Designing a minibinder against an Acidithiobacillus ArsR family regulator

The target is an ArsR family transcriptional regulator from Acidithiobacillus, possibly just one domain of it.

Target sequence: MQMLRNKDYDRILRCLHNGPKTTKEVADAIHVPCLRANHLMIDLAKQGRVYAHHCTTNATGSPVNVWALRGTHDQPNLRSALQALPREG

Starting binder, 94 residues: SEIERLKRRARRAFRRYRRARRRGASDAELIRASIRFFLLAGQLLLAMLDAGKPVSQKIAELVILYANSNVRPDESDIKEAYRALLGGDPDLDQ

Co-folded model of the target and the binder:
Amino acid sequence: MQMLRNKDYDRILRCLHNGPKTTKEVADAIHVPCLRANHLMIDLAKQGRVYAHHCTTNATGSPVNVWALRGTHDQPNLRSALQALPREG
Amino acid sequence: SEIERLKRRARRAFRRYRRARRRGASDAELIRASIRFFLLAGQLLLAMLDAGKPVSQKIAELVILYANSNVRPDESDIKEAYRALLGGDPDLDQ
Repeated sequence: MQMLRNKDYDRILRCLHNGPKTTKEVADAIHVPCLRANHLMIDLAKQGRVYAHHCTTNATGSPVNVWALRGTHDQPNLRSALQALPREG
Repeated sequence: SEIERLKRRARRAFRRYRRARRRGASDAELIRASIRFFLLAGQLLLAMLDAGKPVSQKIAELVILYANSNVRPDESDIKEAYRALLGGDPDLDQ
């Protein structure tokens, strides 16, 4: 399983070279279920290889992360990313 | 103050998560409970920024990560967020 995970990590990182993508866009690009892509993105983020560049909204209006490679020039504005989160009542 | 109100709310959300976890709740329930905590943590981080207080980029990224990901958090990660934002031992919080 380590070797399959490493192949998926490499595909994701290559995919993100073209710019930031949502988890769904990543899943579509590397041909895996969105749930698997979600776990892979969490893994890569915890490894420090990607980060949540900003938030956007999905088709149902819920905020989702847009992922980017760490080390790009454009670092997220933390305030903007936090402001995009839903308010808990 | 707003910061202290948000800390109290975040502590309550964490205790609800911990109770659900100790009860053996489903992943769906644990995810929902953890998202409530991370959303309040995000509001607390914003309030800290507005007050000119230092905010750890690592912790802010971790909060954003779990608030938007709909996954069950690793226990070490939610506890790290608790310690950084609320202080004290998350296992001893009453």

The site on the target spans a helical stretch from N38 to K46, strand residues including N65 and W67, a helix from L78 to Q83, and the tail from L85 to G89. Every structure and binding effect described here is predicted by computation, not measured.

Each design mutates the template, the best binder so far, which is initially the starting sequence. Residues belong to the binder unless marked as the target's.

Problem 1. What follows from L49→A in helix 2, S69→L and D74→N in the loop after helix 3, and D77→L in helix 4? Solution: Predicted binding is weaker, with no reliable pose. In the template, L49 packs against target R79, S69 contacts target N38 and I42, and both aspartates pair with target K46. Removing their charges may contribute. The template stays.

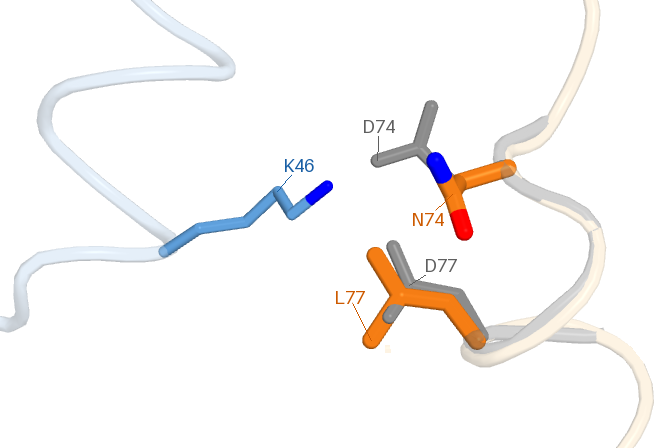
D74→N and D77→L overlaid on the template's pose near target K46, with old side chains gray, new ones orange and target residues blue. Dashes in these pictures mark polar contacts in a single prediction; the text follows the consensus of the predictions, so the two can differ.

Problem 2. How does the binder fare with R36→Y and L39→E in helix 2, I64→R in helix 3, and S69→G? Solution: The modelled interaction gets much weaker, and the pose is uncertain. I64 normally rests on target A81 and L82, a nonpolar patch that probably suits arginine poorly. Glutamate at 39 could also repel target E88. None is kept.

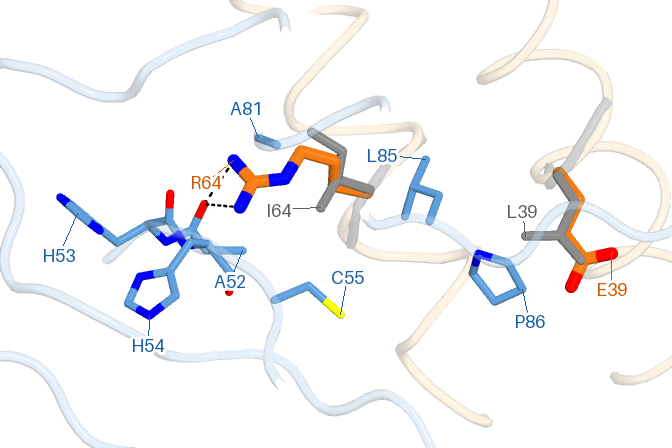
I64→R and L39→E with target residues including A81, L85 and P86.

Problem 3. What is the effect of R9→L in helix 1, A67→V in helix 3 and V71→T in the following loop? Solution: Predicted binding is essentially unchanged. Position 9 loses its hydrogen bonds to the backbone of target E88 and G89, and T71 keeps target I42 but loses N38. V67 adds target P86 to its L85 contact, perhaps compensating. The template stands.

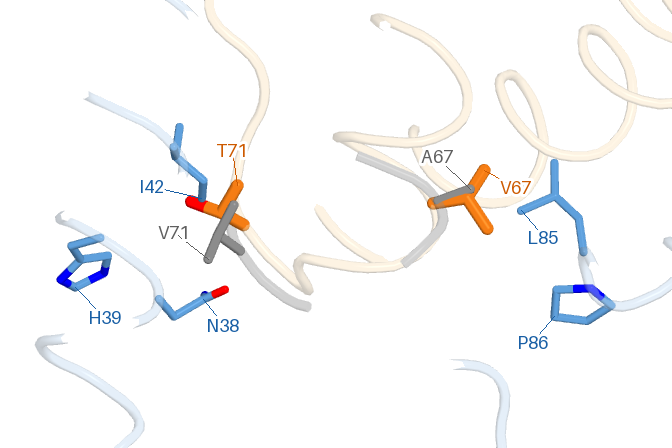
V71→T and A67→V beside target N38, H39, I42, L85 and P86.

Problem 4. What happens with L39→K and L45→A in helix 2, plus L65→I in helix 3? Solution: Predicted binding is much stronger. I65 retains the packing on target I42 and W67 and adds a backbone hydrogen bond to target N65, while I64 gains target L85. A45 still touches target L82. K39 gives up target P86 but places positive charge beside target E88. A better-seated helix 3 is one plausible cause, though no mutation is tested alone. This becomes the template.

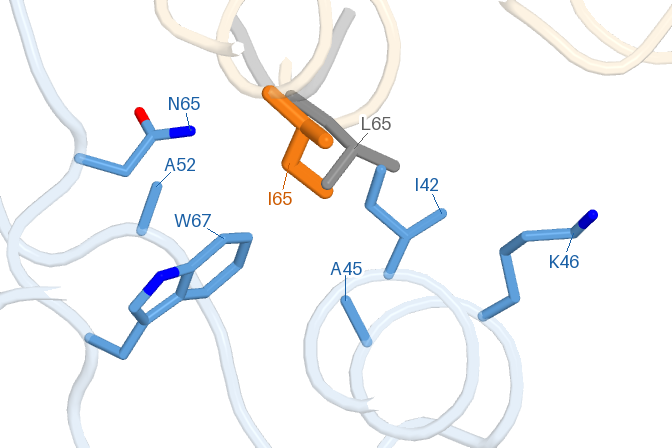
L65→I among target I42, N65, W67 and their neighbours.

Problem 5. Does it help or hurt to combine F38→L in helix 2 with I65→T and D74→N? Solution: This is expected to hurt greatly. N74 loses the salt bridge to target K46, and Q43 loses its hydrogen bond to the target E88 backbone. T65 keeps its partners but brings a hydroxyl to a hydrophobic surface. Position 38 makes no steady contact either way. The template is retained.

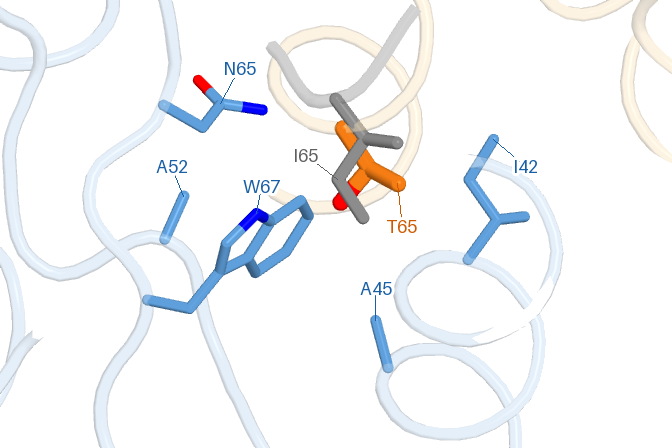
I65→T near target I42, N65 and W67.

Problem 6. What do K39→R, I64→R, I65→S and D77→L do together? Solution: They are predicted to destabilize the complex greatly, leaving no trustworthy pose. Both helix 3 isoleucines become polar, probably sacrificing their packing on target I42, W67, L82 and L85. Leucine also cannot replace the salt bridge from D77 to target K46. All are discarded.

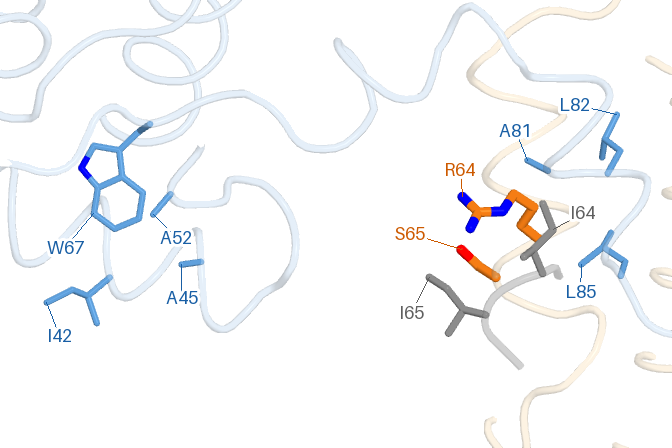
I64→R and I65→S amid target I42, W67, A81, L82 and L85.

Problem 7. How do L46→E in helix 2 and Q57→L and I64→Y in helix 3 affect the complex? Solution: Predicted binding is far weaker. E46 trades packing on target R79 for a hydrogen bond to target Q83 and a salt bridge to target R87. Y64 reaches target A52, H54 and C55 but leaves L82, and L57 only grazes target L78. The new contacts apparently cannot replace the original nonpolar fit. The template stays.

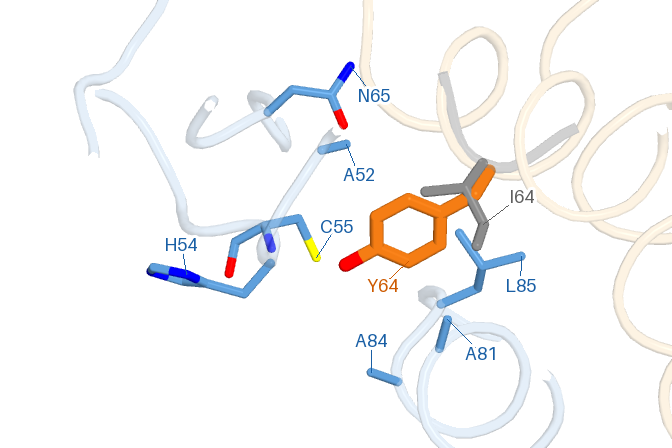
I64→Y with target A52, H54, C55, A81 and L85.

Problem 8. What results from L40→E, L46→D and L49→G in helix 2, with D74→A? Solution: The modelled interaction gets far weaker, and the binder cannot be placed with confidence. The template's leucines cover target E88, L78, R79, L82 and Q83. Replacing them likely strips away packing, glycine may loosen the helix, and alanine cannot pair with target K46. Nothing carries forward.

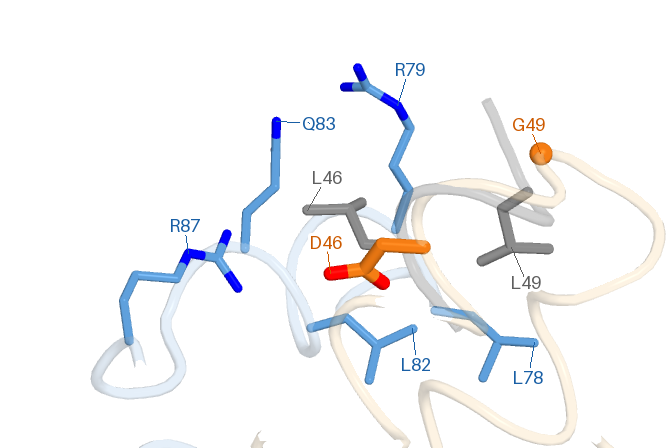
L46→D and L49→G overlaid on the template's pose near target L78, R79, L82, Q83 and R87.

Problem 9. What about I65→A and Y66→F in helix 3, with V71→I? Solution: The set is expected to hurt. A65 keeps target W67 and the backbone bond to target N65 but no longer reaches target I42. F66 and I71 keep their predecessors' partners, so the shortened side chain at 65 is the likeliest cause. The template is unchanged.

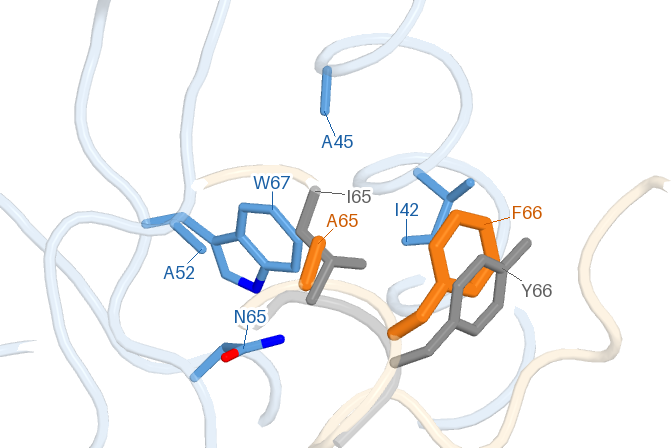
I65→A and Y66→F by target I42, N65 and W67.

Problem 10. What comes of D50→T in helix 2, together with I64→L, V71→I and D77→E? Solution: Predicted binding is much weaker. The salt bridge from position 50 to target R79 becomes a hydrogen bond, though E77 still pairs with target K46. L64 gains target A52 and takes over the backbone bond to target N65 from I65, while A45 loses target L82. This suggests an unfavorable shift of helix 3. The mutations are dropped.

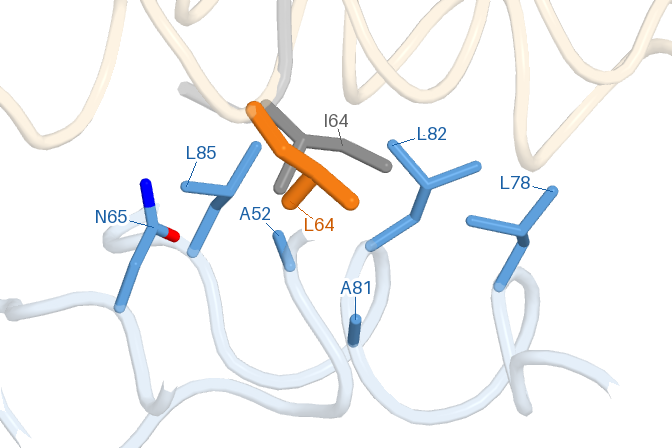
I64→L with target A52, N65, A81, L82 and L85.

Problem 11. How does the complex respond to L49→Q, N68→M at the end of helix 3, and D77→S? Solution: The modelled interaction gets much weaker. M68 spreads onto target C55, P63, L85 and P86, yet neither it nor I65 now hydrogen-bonds to target N65. Q49 and S77 make only marginal contact with target R79 and K46, respectively. Broader packing seems a poor exchange for those interactions. The template holds.

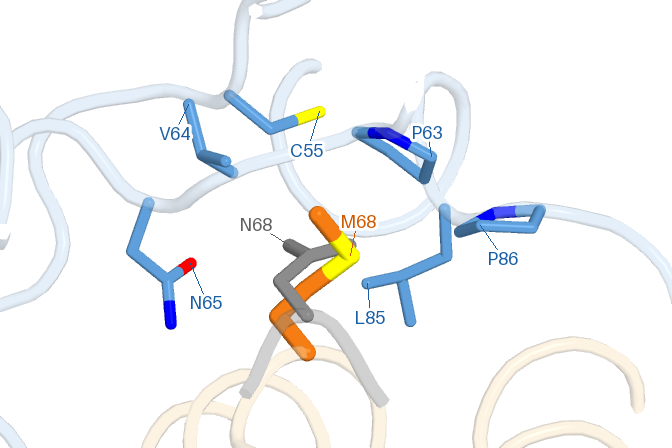
N68→M among target C55, P63, V64, N65, L85 and P86.

Problem 12. What is predicted for Q57→F, Y66→V and N68→T, all in helix 3? Solution: They are predicted to destabilize the complex severely, with no dependable pose. The original residues contact target L78, I42 and N65, respectively. The shorter valine and threonine may fall short of their partners, and both favor helices poorly. None is adopted.

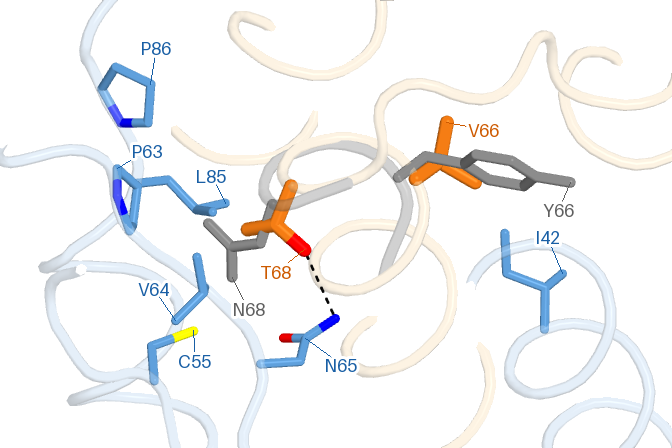
N68→T and Y66→V near target I42, V64 and N65.

Problem 13. Where do Q43→Y and A45→W in helix 2, plus N68→L, lead? Solution: Predicted binding is far weaker, and the pose is in doubt. Q43 and N68 hydrogen-bond to target E88 and N65 in the template, so both amides are lost. Tryptophan may also crowd target L82, where alanine fits. The template remains.

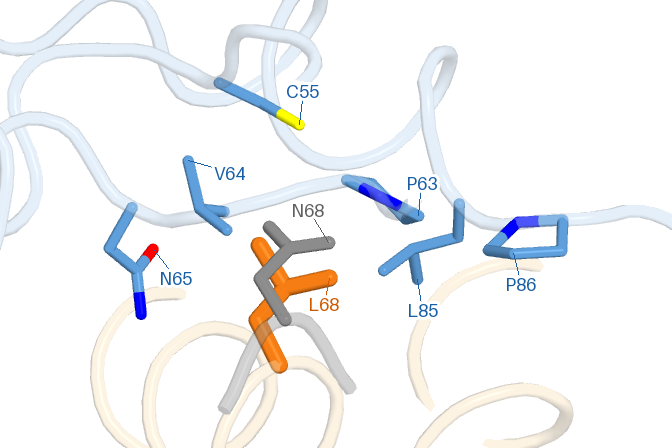
N68→L near target P63, V64 and N65.

Problem 14. What do K39→R, L49→V, V71→I and D77→S change? Solution: They are predicted to stabilize the complex. R39 forms a salt bridge with target E88 and packs on target P86. S77 replaces the salt bridge to target K46 with a hydrogen bond, and Y66 also bonds to that lysine. V49 keeps target R79 but loses L78, I71 keeps its partners, and I65 gains target A45. R39, I71 and S77 each appear in earlier designs with weaker predictions, so context evidently matters. This is the new template.

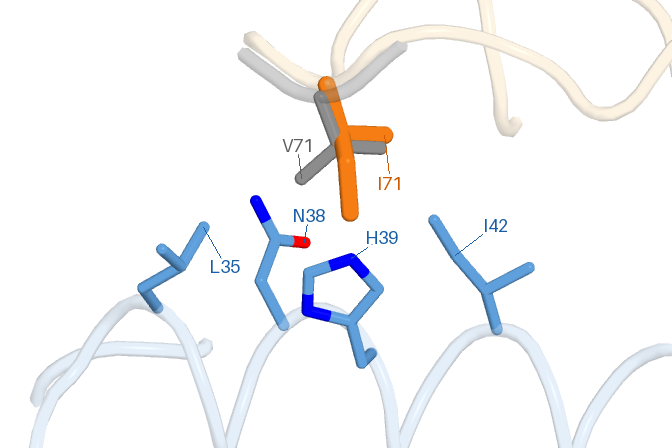
V71→I beside target L35, N38, H39 and I42.

Problem 15. How do R39→E, V49→K and I64→L fare? Solution: They are expected to hurt badly. E39 loses the salt bridge to target E88, and K49 scarcely reaches target R79; both now carry the same charge as the former partner. L64 again gains target A52 while A45 loses target L82, and Q43 lets go of the target's tail. The template stays.

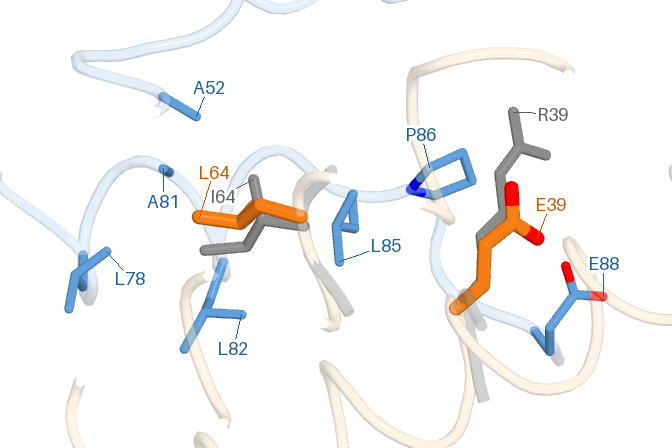
I64→L and R39→E with target A52, L82, L85, P86 and E88.

Problem 16. What follows from R36→E and L40→H in helix 2, with E61→Q and A67→I in helix 3? Solution: The modelled interaction gets far weaker. Positions 36 and 40 both leave target E88, losing a salt bridge and packing. Q61 abandons target R70 and Q75 for target Y51 and A52. I67 packs on target L85 and P86, apparently too little to offset the lost charge pairs. None is kept.

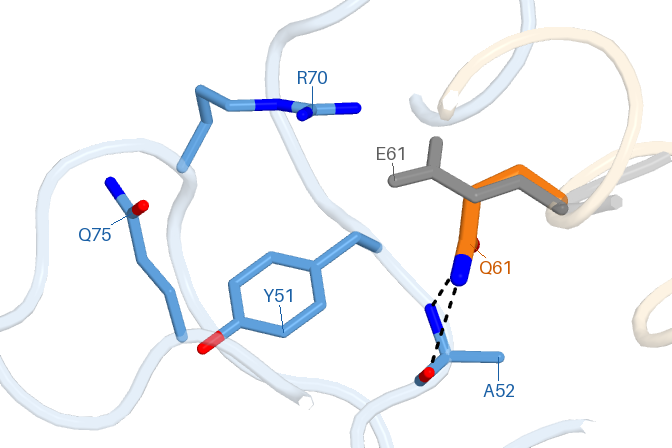
E61→Q with target Y51, A52, R70 and Q75.

Problem 17. What happens with R39→N, L40→N and, in helix 3, V63→Y? Solution: Predicted binding is much weaker, with no convincing pose. Asparagines probably cannot reproduce the charge pairing and packing that R39 and L40 offer target E88. V63 only brushes target L85, and the tyrosine's role is unclear. The template stands.

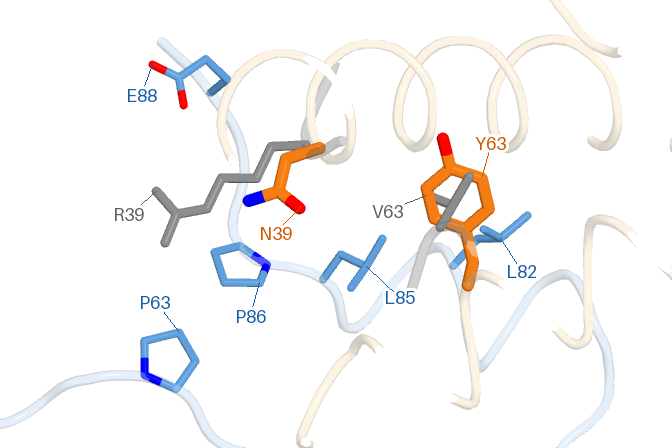
R39→N and V63→Y overlaid on the template's pose near target L85, P86 and E88.

Problem 18. What is the effect of R9→V, Q43→D, I64→T and, in the loop before helix 3, S56→Q? Solution: The combination is predicted to destabilize the complex greatly. T64 keeps target L85 but loses A81 and L82. D43 gains a salt bridge to target R87, but R39 loses its own to target E88, and V9 leaves the tail. Position 56 stays peripheral. Reduced hydrophobic packing plausibly contributes, and the template is kept.

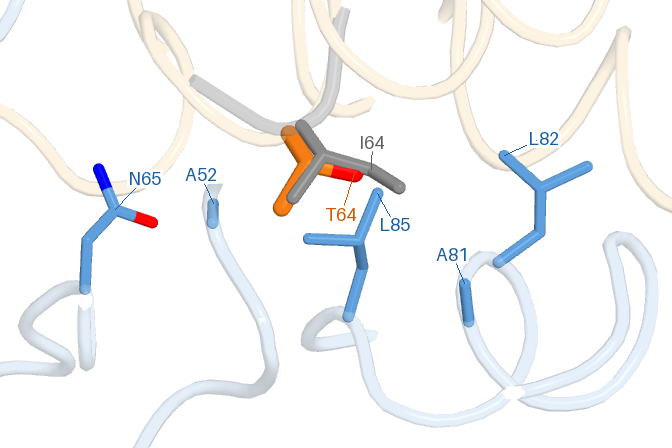
I64→T near target A52, N65, A81, L82 and L85.

The best overall is design 14, which carries L39→R, L45→A, L49→V, L65→I, V71→I and D77→S. Its modelled interface is confident, and its predicted binding is much stronger than the starting binder's.

Final sequence: SEIERLKRRARRAFRRYRRARRRGASDAELIRASIRFFRLAGQLALAMVDAGKPVSQKIAELVIIYANSNIRPDESSIKEAYRALLGGDPDLDQ

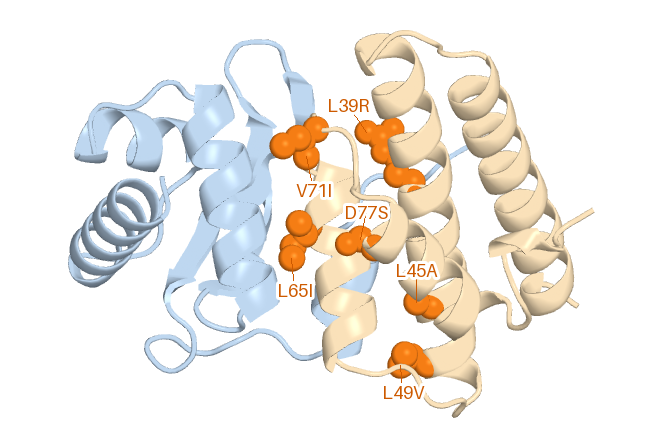
The final complex, with the target pale blue, the binder pale orange and side chains that differ from the start as orange spheres.

Because mutations come in groups, preferences at single positions are inferences. The predictions favor a hydrophobic centre: I64 on target A81, L82 and L85, I65 on target I42 and W67, a small A45 and a larger L46 on target L82, and nonpolar residues at 49 and 71. Around it they favor matched polar partners: N68 for target N65, D50 for target R79, E61 for target R70, and D74 with hydrogen-bonding Y66 and S77 for target K46. Target E88 is best met by positive charge at 36 and 39, with L40 and Q43 alongside. The predictions argue against replacing I64 or N68, shrinking I65, putting acids at 36, 39, 40 or 46, and trading established interactions for a wider spread of contacts.